The target was a DUF2524 family protein from an unclassified Sporosarcina.

Target sequence: MIDRIPDELEITKQQLALCKQQDCLLEKIEMKLHAMKKIAQYAAEHELTLEERTRQNKELEEHQSIIRGLEQEYGELLKQRRNDFPLQ

Starting nanobody, numbered sequentially along the chain: QVQLQESGGGLVQAGGSLRLSCAASGSSGEFLRMGWYRQAPGKQRELVAHSFLFGNTDYADSVKGRFTISRDNAKNTVYLQMNSLKPEDTAVYYCNALLYSRSEGRSDYWGQGTQVTVSS

Here is the predicted structure of the unmutated complex.
């Protein structure tokens, strides 16, 4: 009904869906951070050849690029929560 | 145990500046997000700014262009440079930091708050 307040159950379902999206993004970020930490740990424990360091740096850059995109998505999702949910 | 310690609050005249700091201790991991919230008397707590681990930032519309968030990941410290302060910025400012793990999920940590008072 256009002239009625949204059902509290429907508002709760919307908030739960947003929380799930946030957790999914956070999990993806954590997985990439974990992979980057393994790369850094290997580099700290070994003397790398130039070829190995170049390959490692490229892999780190790829993970960082993915994480930056995920951070942007997460930030946009936080804006939707503030705009969609009252504070009304 | 993770602890957040804010500093840098105080009384300042309108148009002035303050720099808030928040140092995190007791974590073995890196915080995916650190940021600042504020709460004025009788109002809901609101986001001021977030800094993400890889450099993305987000600001409330009311502070864009006046406040700058930055972080020093080596020190687990986040800063809020507040310029061109207005009486409307008067609030308790809270530091917030987020950890996430698949086994424990998200963990949000909060400081005890630091008072910022902007007189006209």
């Amino acid at each position: 009904m256009i002239d009625r307040i949204p059902d509290e159950l429907e508002i709760t379902k919307q908030q739960l869906a947003l929380c799930k999206q946030q957790d999914c993004l956070l999990e993806k970020i954590e997985m990439k951070l974990h992979a980057m930490k393994k790369i850094a740990q290997y580099a700290a424990e070994h003397e790398l050849t130039l070829e190995e360091r170049t390959r490692q740096n490229k892999e780190l850059e790829e993970h960082q690029s993915i994480i930056r995109g995920l951070e942007q998505e997460y930030g946009e999702l936080l804006k939707q929560r503030r705009n969609d949910f009252p504070l009304q | 145990q993770v602890q957040l310690q804010e500093s840098g609050g105080g009384l300042v005249q309108a148009g002035g500046s303050l720099r808030l700091s928040c140092a995190a201790s007791g974590s073995s991991g890196e915080f995916l997000r650190m940021g600042w919230y504020r709460q004025a008397p009788g109002k809901q707590r609101e986001l001021v700014a977030h800094s993400f681990l890889f450099g993305n930032t987000d600001y409330a519309d009311s502070v864009k262009g006046r406040f700058t968030i930055s972080r020093d990941n080596a020190k687990n410290t986040v800063y809020l440079q507040m310029n061109s302060l207005k009486p409307e910025d008067t609030a308790v400012y809270y530091c917030n930091a987020l950890l996430y793990s698949r086994s424990e999920g998200r963990s949000d940590y909060w400081g005890q708050g630091t008072q910022v008072t902007v007189s006209s």

All structures and binding outcomes described here were computed, and none was measured.

The first candidate, L53I/R102T, had lower predicted affinity than the starting nanobody, which remained the parent, the design on which further replacements were made. Binder L53 in CDR2 had rested on target L33 and formed a backbone hydrogen bond to E71, while binder R102 in CDR3 had touched target E27 and formed a salt bridge with E30. The candidate could not be placed reliably on the target, so its contacts were unknown and neither replacement could be singled out.

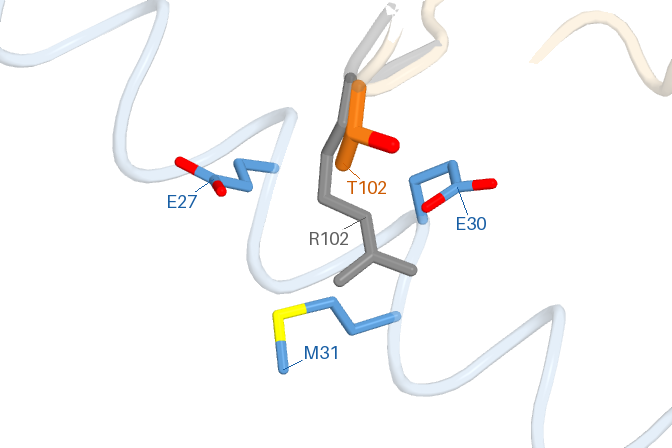
R102T beside target E27, E30 and M31, with the old side chain gray, the new one orange and target residues blue. These views use one predicted model apiece and draw its polar contacts as dashes; a bond that most other predictions lack is treated as absent in the text.

R33F, in CDR1, raised predicted affinity and became the parent. The arginine had hydrogen-bonded to target Y74, whereas the phenylalanine packed against it. Binder H50 also gained contact with target L78, and binder L98 left Y74. This largely nonpolar patch probably suited an aromatic ring better than a charge, which is costly to bury.

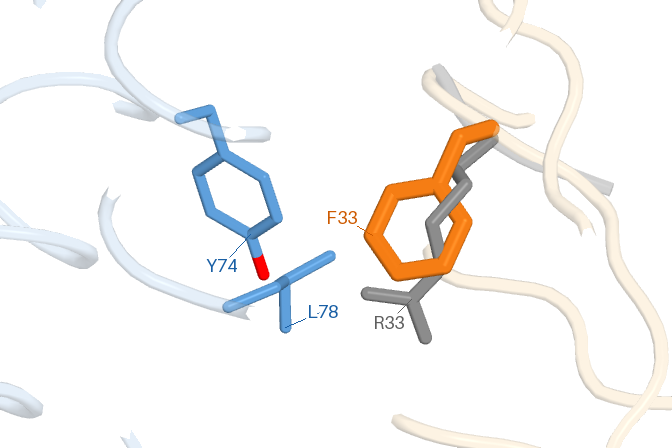
R33F with target Y74 and L78.

With D58K in CDR2, predicted affinity fell. The aspartate had formed a salt bridge with target K79. The lysine touched target G75 and paired with E76 instead, but sat near the positive K79, and binder F54 lost contact with target R68. Repulsion may have outweighed the new salt bridge.

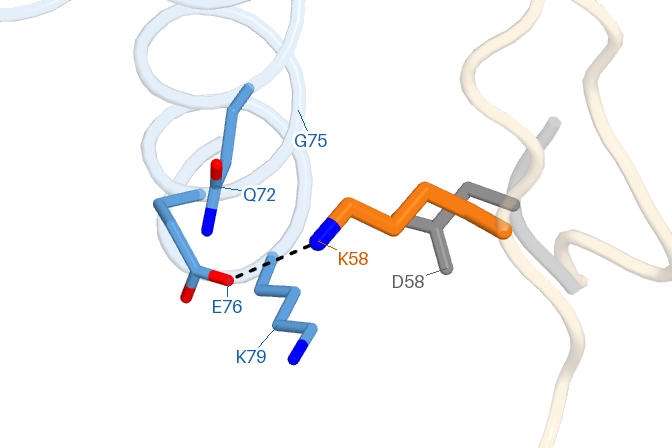
D58K with target Q72, G75, E76 and K79.

F54W gave lower predicted affinity than the parent. This CDR2 phenylalanine had nestled among target L33, M36, Q64, I67 and R68. Tryptophan kept all but R68, while neighbouring binder L53 came away from target L33, suggesting that the larger ring fitted the site less comfortably.

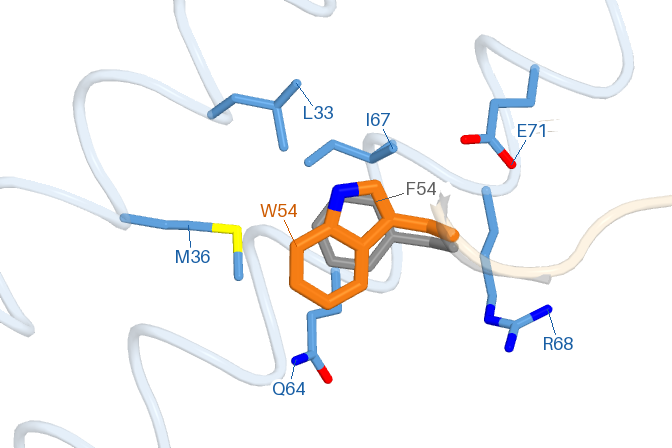
F54W among target L33, M36, Q64, I67, R68 and E71.

The pair E30Y/Y100R lowered predicted affinity. Binder E30 in CDR1 had lacked a steady partner, and its tyrosine replacement reached target L33. In CDR3, Y100 had lain across target L26, E27 and E30, while arginine kept only the last, adding a salt bridge to it. Binder L32 also lost target I29, among other shifts. The lost packing may have cost more than the new contacts returned.

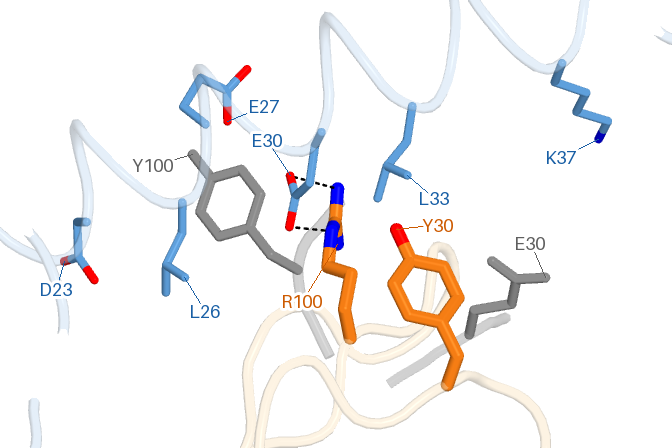
Y100R and E30Y with target D23, L26, E27, E30, L33 and K37.

For F52K/L53Y, both in CDR2, predicted affinity was lower. Binder F52 had covered target E71 and Y74, but lysine retained only E71. Tyrosine at 53 kept the contact with target L33 and added a backbone hydrogen bond to E71. Salt bridges from binder D58 and R106 to target K79 and D23, respectively, disappeared. These losses plausibly contributed, though either replacement could have caused them.

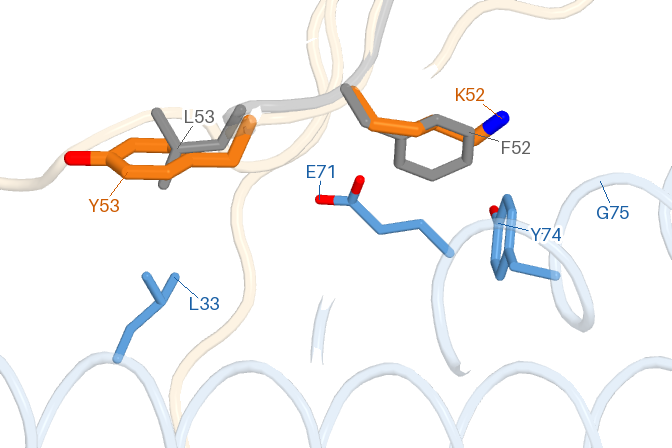
F52K and L53Y with target L33, E71, Y74 and G75.

F54L left predicted affinity about the same, and the parent was kept. Leucine held on to target Q64 and I67, gave up L33 and M36, and met R68 through a backbone hydrogen bond instead of packing. The backbone bond to target E71 survived. An aromatic ring therefore seemed dispensable here.

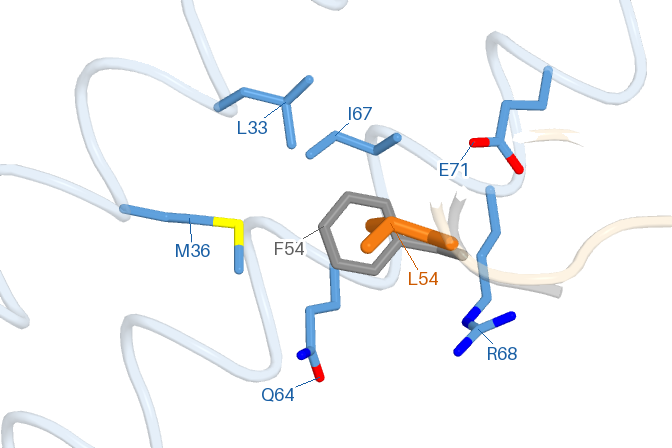
F54L among target L33, M36, Q64, I67, R68 and E71.

L32P, in CDR1, made little difference to predicted affinity and was not retained. Leucine had touched target I29, whereas proline touched L26. Binder F33 shifted from target Y74 to L78, and binder L98 from target L26 to Y74, so the nonpolar contacts appeared to be redistributed at little cost.

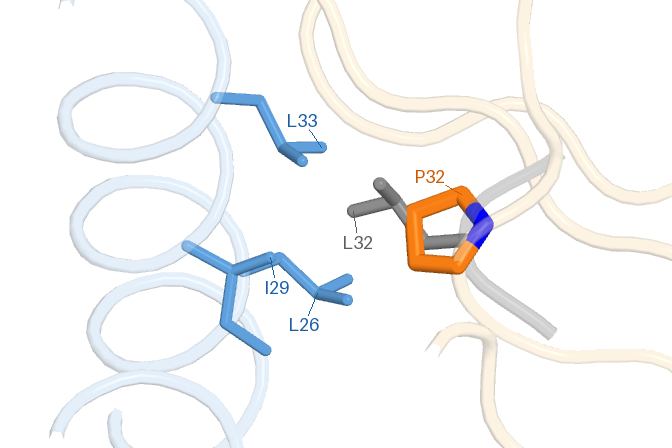
L32P with target L26, I29 and L33.

N56V/E104R had higher predicted affinity, and both replacements joined R33F in the parent. In CDR2, N56 had touched target E71 and hydrogen-bonded to it and to the R68 backbone. Valine traded those bonds for wider packing on target R68, E71 and Q72, whose side chains offer nonpolar stems beneath their polar tips, while binder F54 lost R68. Position 104 in CDR3 had no stable contact before or after. Valine was thus the likelier contributor, but it was not tested alone.

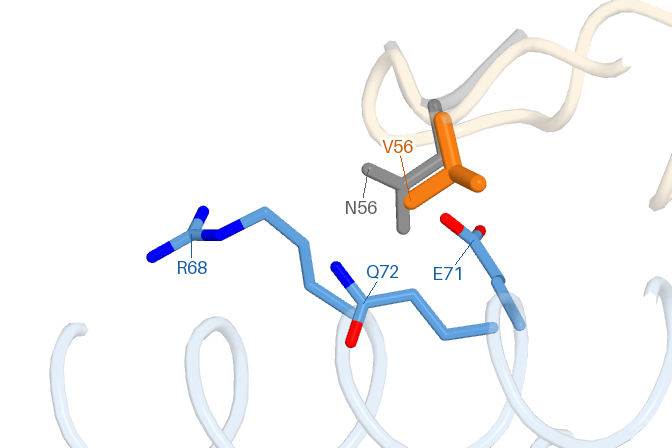
N56V with target R68, E71 and Q72.

After F52Y, predicted affinity was essentially unchanged, so the parent stood. Tyrosine preserved the ring's contacts with target E71 and Y74 but not G75, and binder H50 lost target L78. The added hydroxyl found no hydrogen-bonding partner on the target.

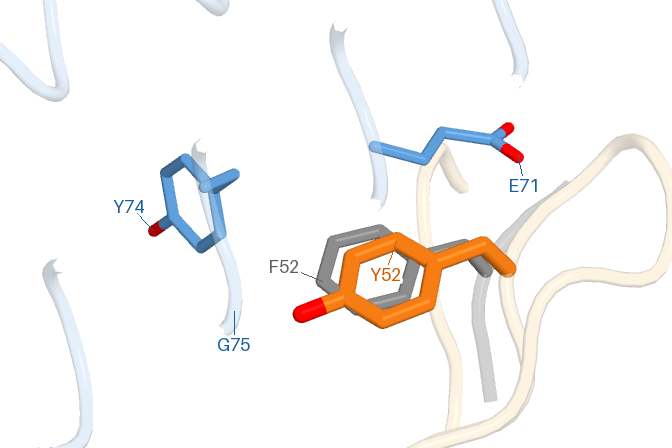
F52Y with target E71, Y74 and G75.

G55T, in CDR2, made predicted affinity much lower. Glycine had only grazed target E71, and threonine only grazed R68. Binder L47 and F54 even gained contacts with target R82 and R68, so the contacts did not explain the drop. Glycine can adopt backbone angles that strain threonine, and the loop may have depended on that freedom.

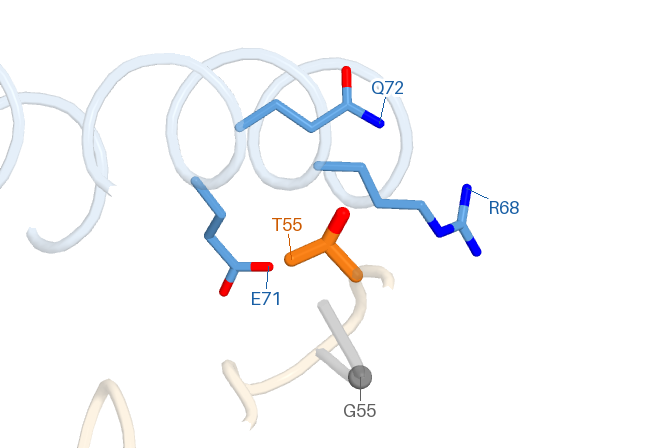
G55T with target R68, E71 and Q72.

With F52M, predicted affinity was much higher, and this candidate became the parent. Methionine lay against target E71 and Y74 as phenylalanine had, though no longer against G75. The gains appeared elsewhere: binder F54 and V56 made backbone hydrogen bonds to target R68 and E71, respectively, and binder E30 formed a salt bridge with target K37. A slender, flexible side chain may have let CDR2 settle more closely against the helix.

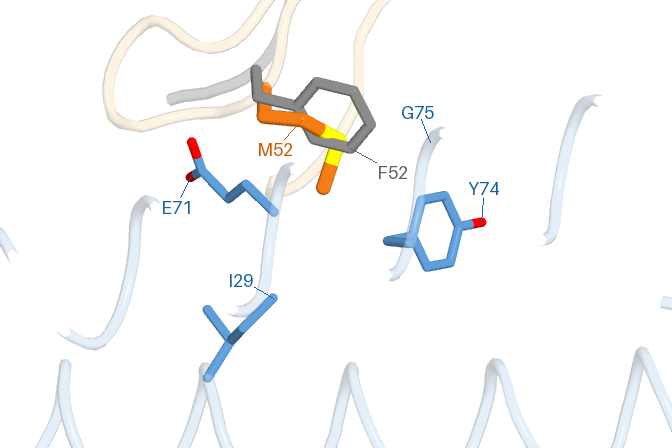
F52M with target I29, E71, Y74 and G75.

M52L sharply lowered predicted affinity. Leucine reached the same target residues, E71 and Y74, yet the backbone hydrogen bond between binder V56 and target E71 was lost. Since both side chains are nonpolar and similar in size, shape was the likely difference, with branched leucine hindering the fit that methionine allowed.

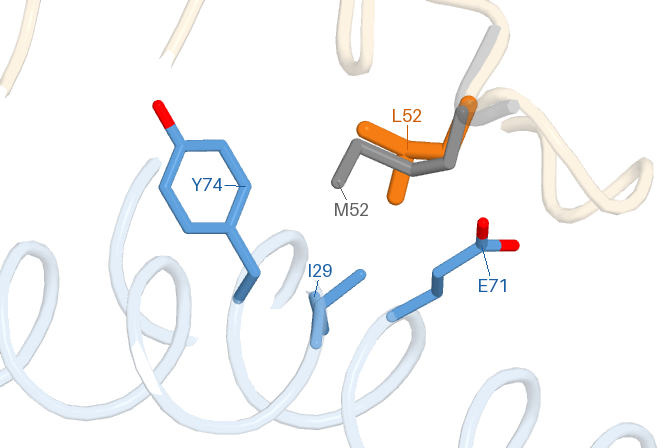
M52L with target I29, E71 and Y74.

V56T roughly matched the parent in predicted affinity and was not adopted. Threonine, close to valine in shape, kept the packing on target E71 and Q72 and the backbone bond to E71. It lost target R68 but added another hydrogen bond to E71, apparently an even exchange.

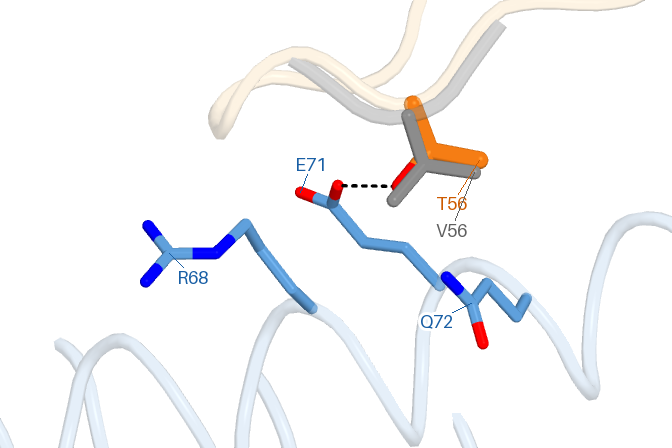
V56T with target R68, E71 and Q72.

Y100S brought no clear change in predicted affinity, and tyrosine stayed. Serine gave up target L26 and E27, but still touched target E30 and now hydrogen-bonded to it. Binder L32 and R106 also reached that glutamate, perhaps compensating for the missing ring.

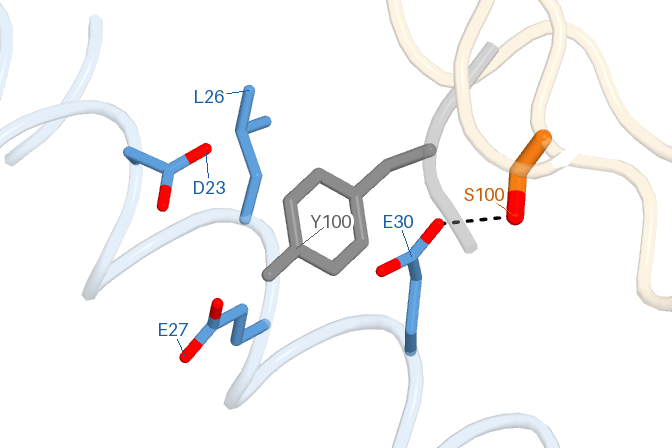
Y100S with target D23, L26, E27 and E30.

With Y100F, predicted affinity held steady and the parent was retained. Phenylalanine spanned target L26, E27 and E30 just as tyrosine had, suggesting that the tyrosine hydroxyl contributed little.

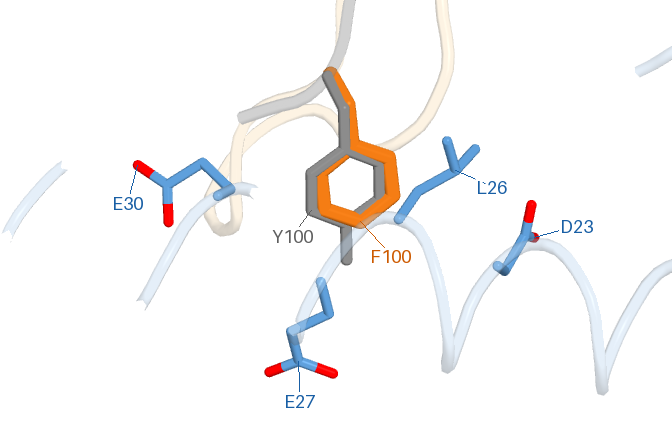
Y100F with target D23, L26, E27 and E30.

M52F/F54G produced a much lower predicted affinity. Phenylalanine at 52 still met target E71 and Y74. Glycine at 54 kept the backbone bonds to target R68 and E71 but had no side chain to cover L33, M36, Q64 and I67. The salt bridge from binder E30 to target K37 also went, as did framework contacts with target L78 and N83. Because this candidate reversed the favorable F52M, the drop could not be assigned to glycine alone.

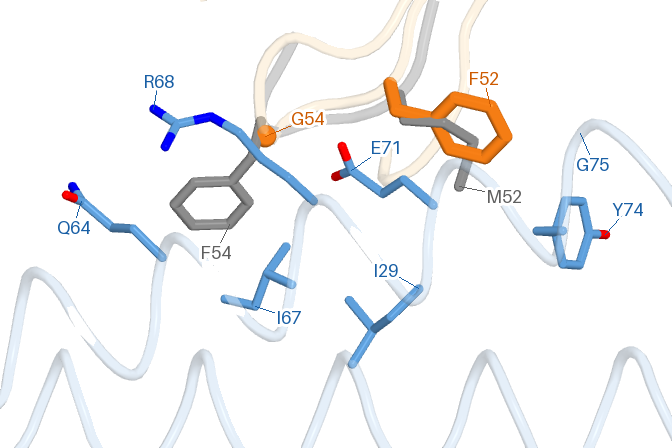
F54G and M52F with target I29, Q64, I67, R68, E71, Y74 and G75.

Y100W was about level with the parent in predicted affinity and was not carried forward. Tryptophan added target D23 to the tyrosine's contacts with L26, E27 and E30, while binder Y37 lost target N83. Covering more of this surface brought no evident benefit.

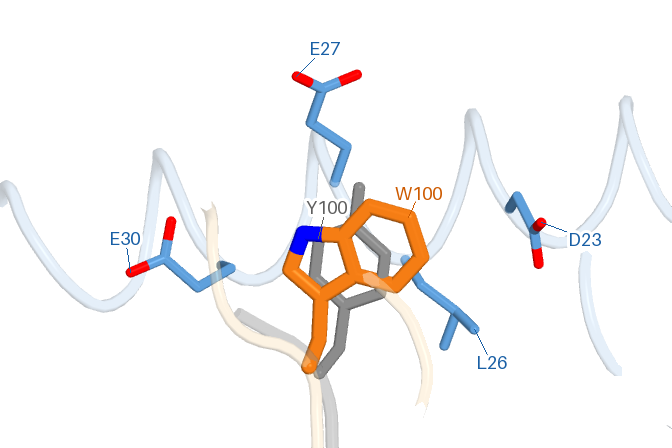
Y100W with target D23, L26, E27 and E30.

The best design overall was R33F/F52M/N56V/E104R, with a confidently modelled interface and much higher predicted affinity than the starting nanobody.

Final sequence: QVQLQESGGGLVQAGGSLRLSCAASGSSGEFLFMGWYRQAPGKQRELVAHSMLFGVTDYADSVKGRFTISRDNAKNTVYLQMNSLKPEDTAVYYCNALLYSRSRGRSDYWGQGTQVTVSS

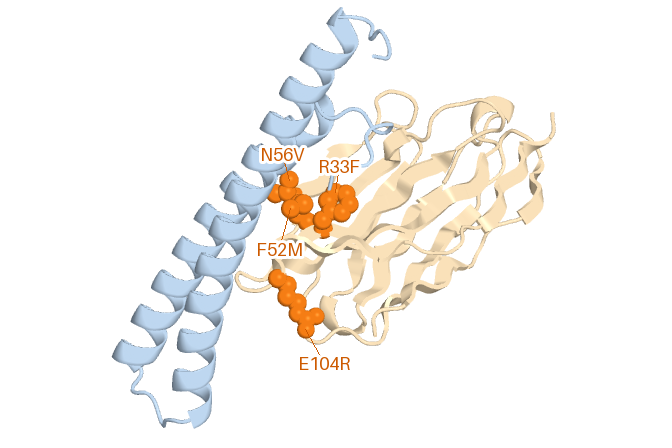
The whole final complex, with the target pale blue, the binder pale orange and side chains that differ from the start as orange spheres.

The predictions favored a binder whose CDR2 lay closely along the target helix bearing R68, E71 and Y74. Binder position 52 did best with flexible, unbranched methionine, 54 with a nonpolar phenylalanine or leucine, and 55 with glycine. A compact valine or threonine suited 56, although valine's gain came together with E104R. In CDR1, phenylalanine at 33 was preferred over arginine against target Y74 and L78, and aspartate at binder 58 complemented target K79. Binder position 100 was permissive, accepting serine or any of the three aromatic residues tried.

The predictions disfavored leucine or a return to phenylalanine at binder 52, tryptophan at 54, threonine at 55 and lysine at 58. L53I/R102T, E30Y/Y100R and F52K/L53Y were also unfavorable, but were judged only as pairs. Overall, predicted affinity seemed to reward well-fitting nonpolar side chains and preserved backbone hydrogen bonds more than added bulk or new charges at the interface.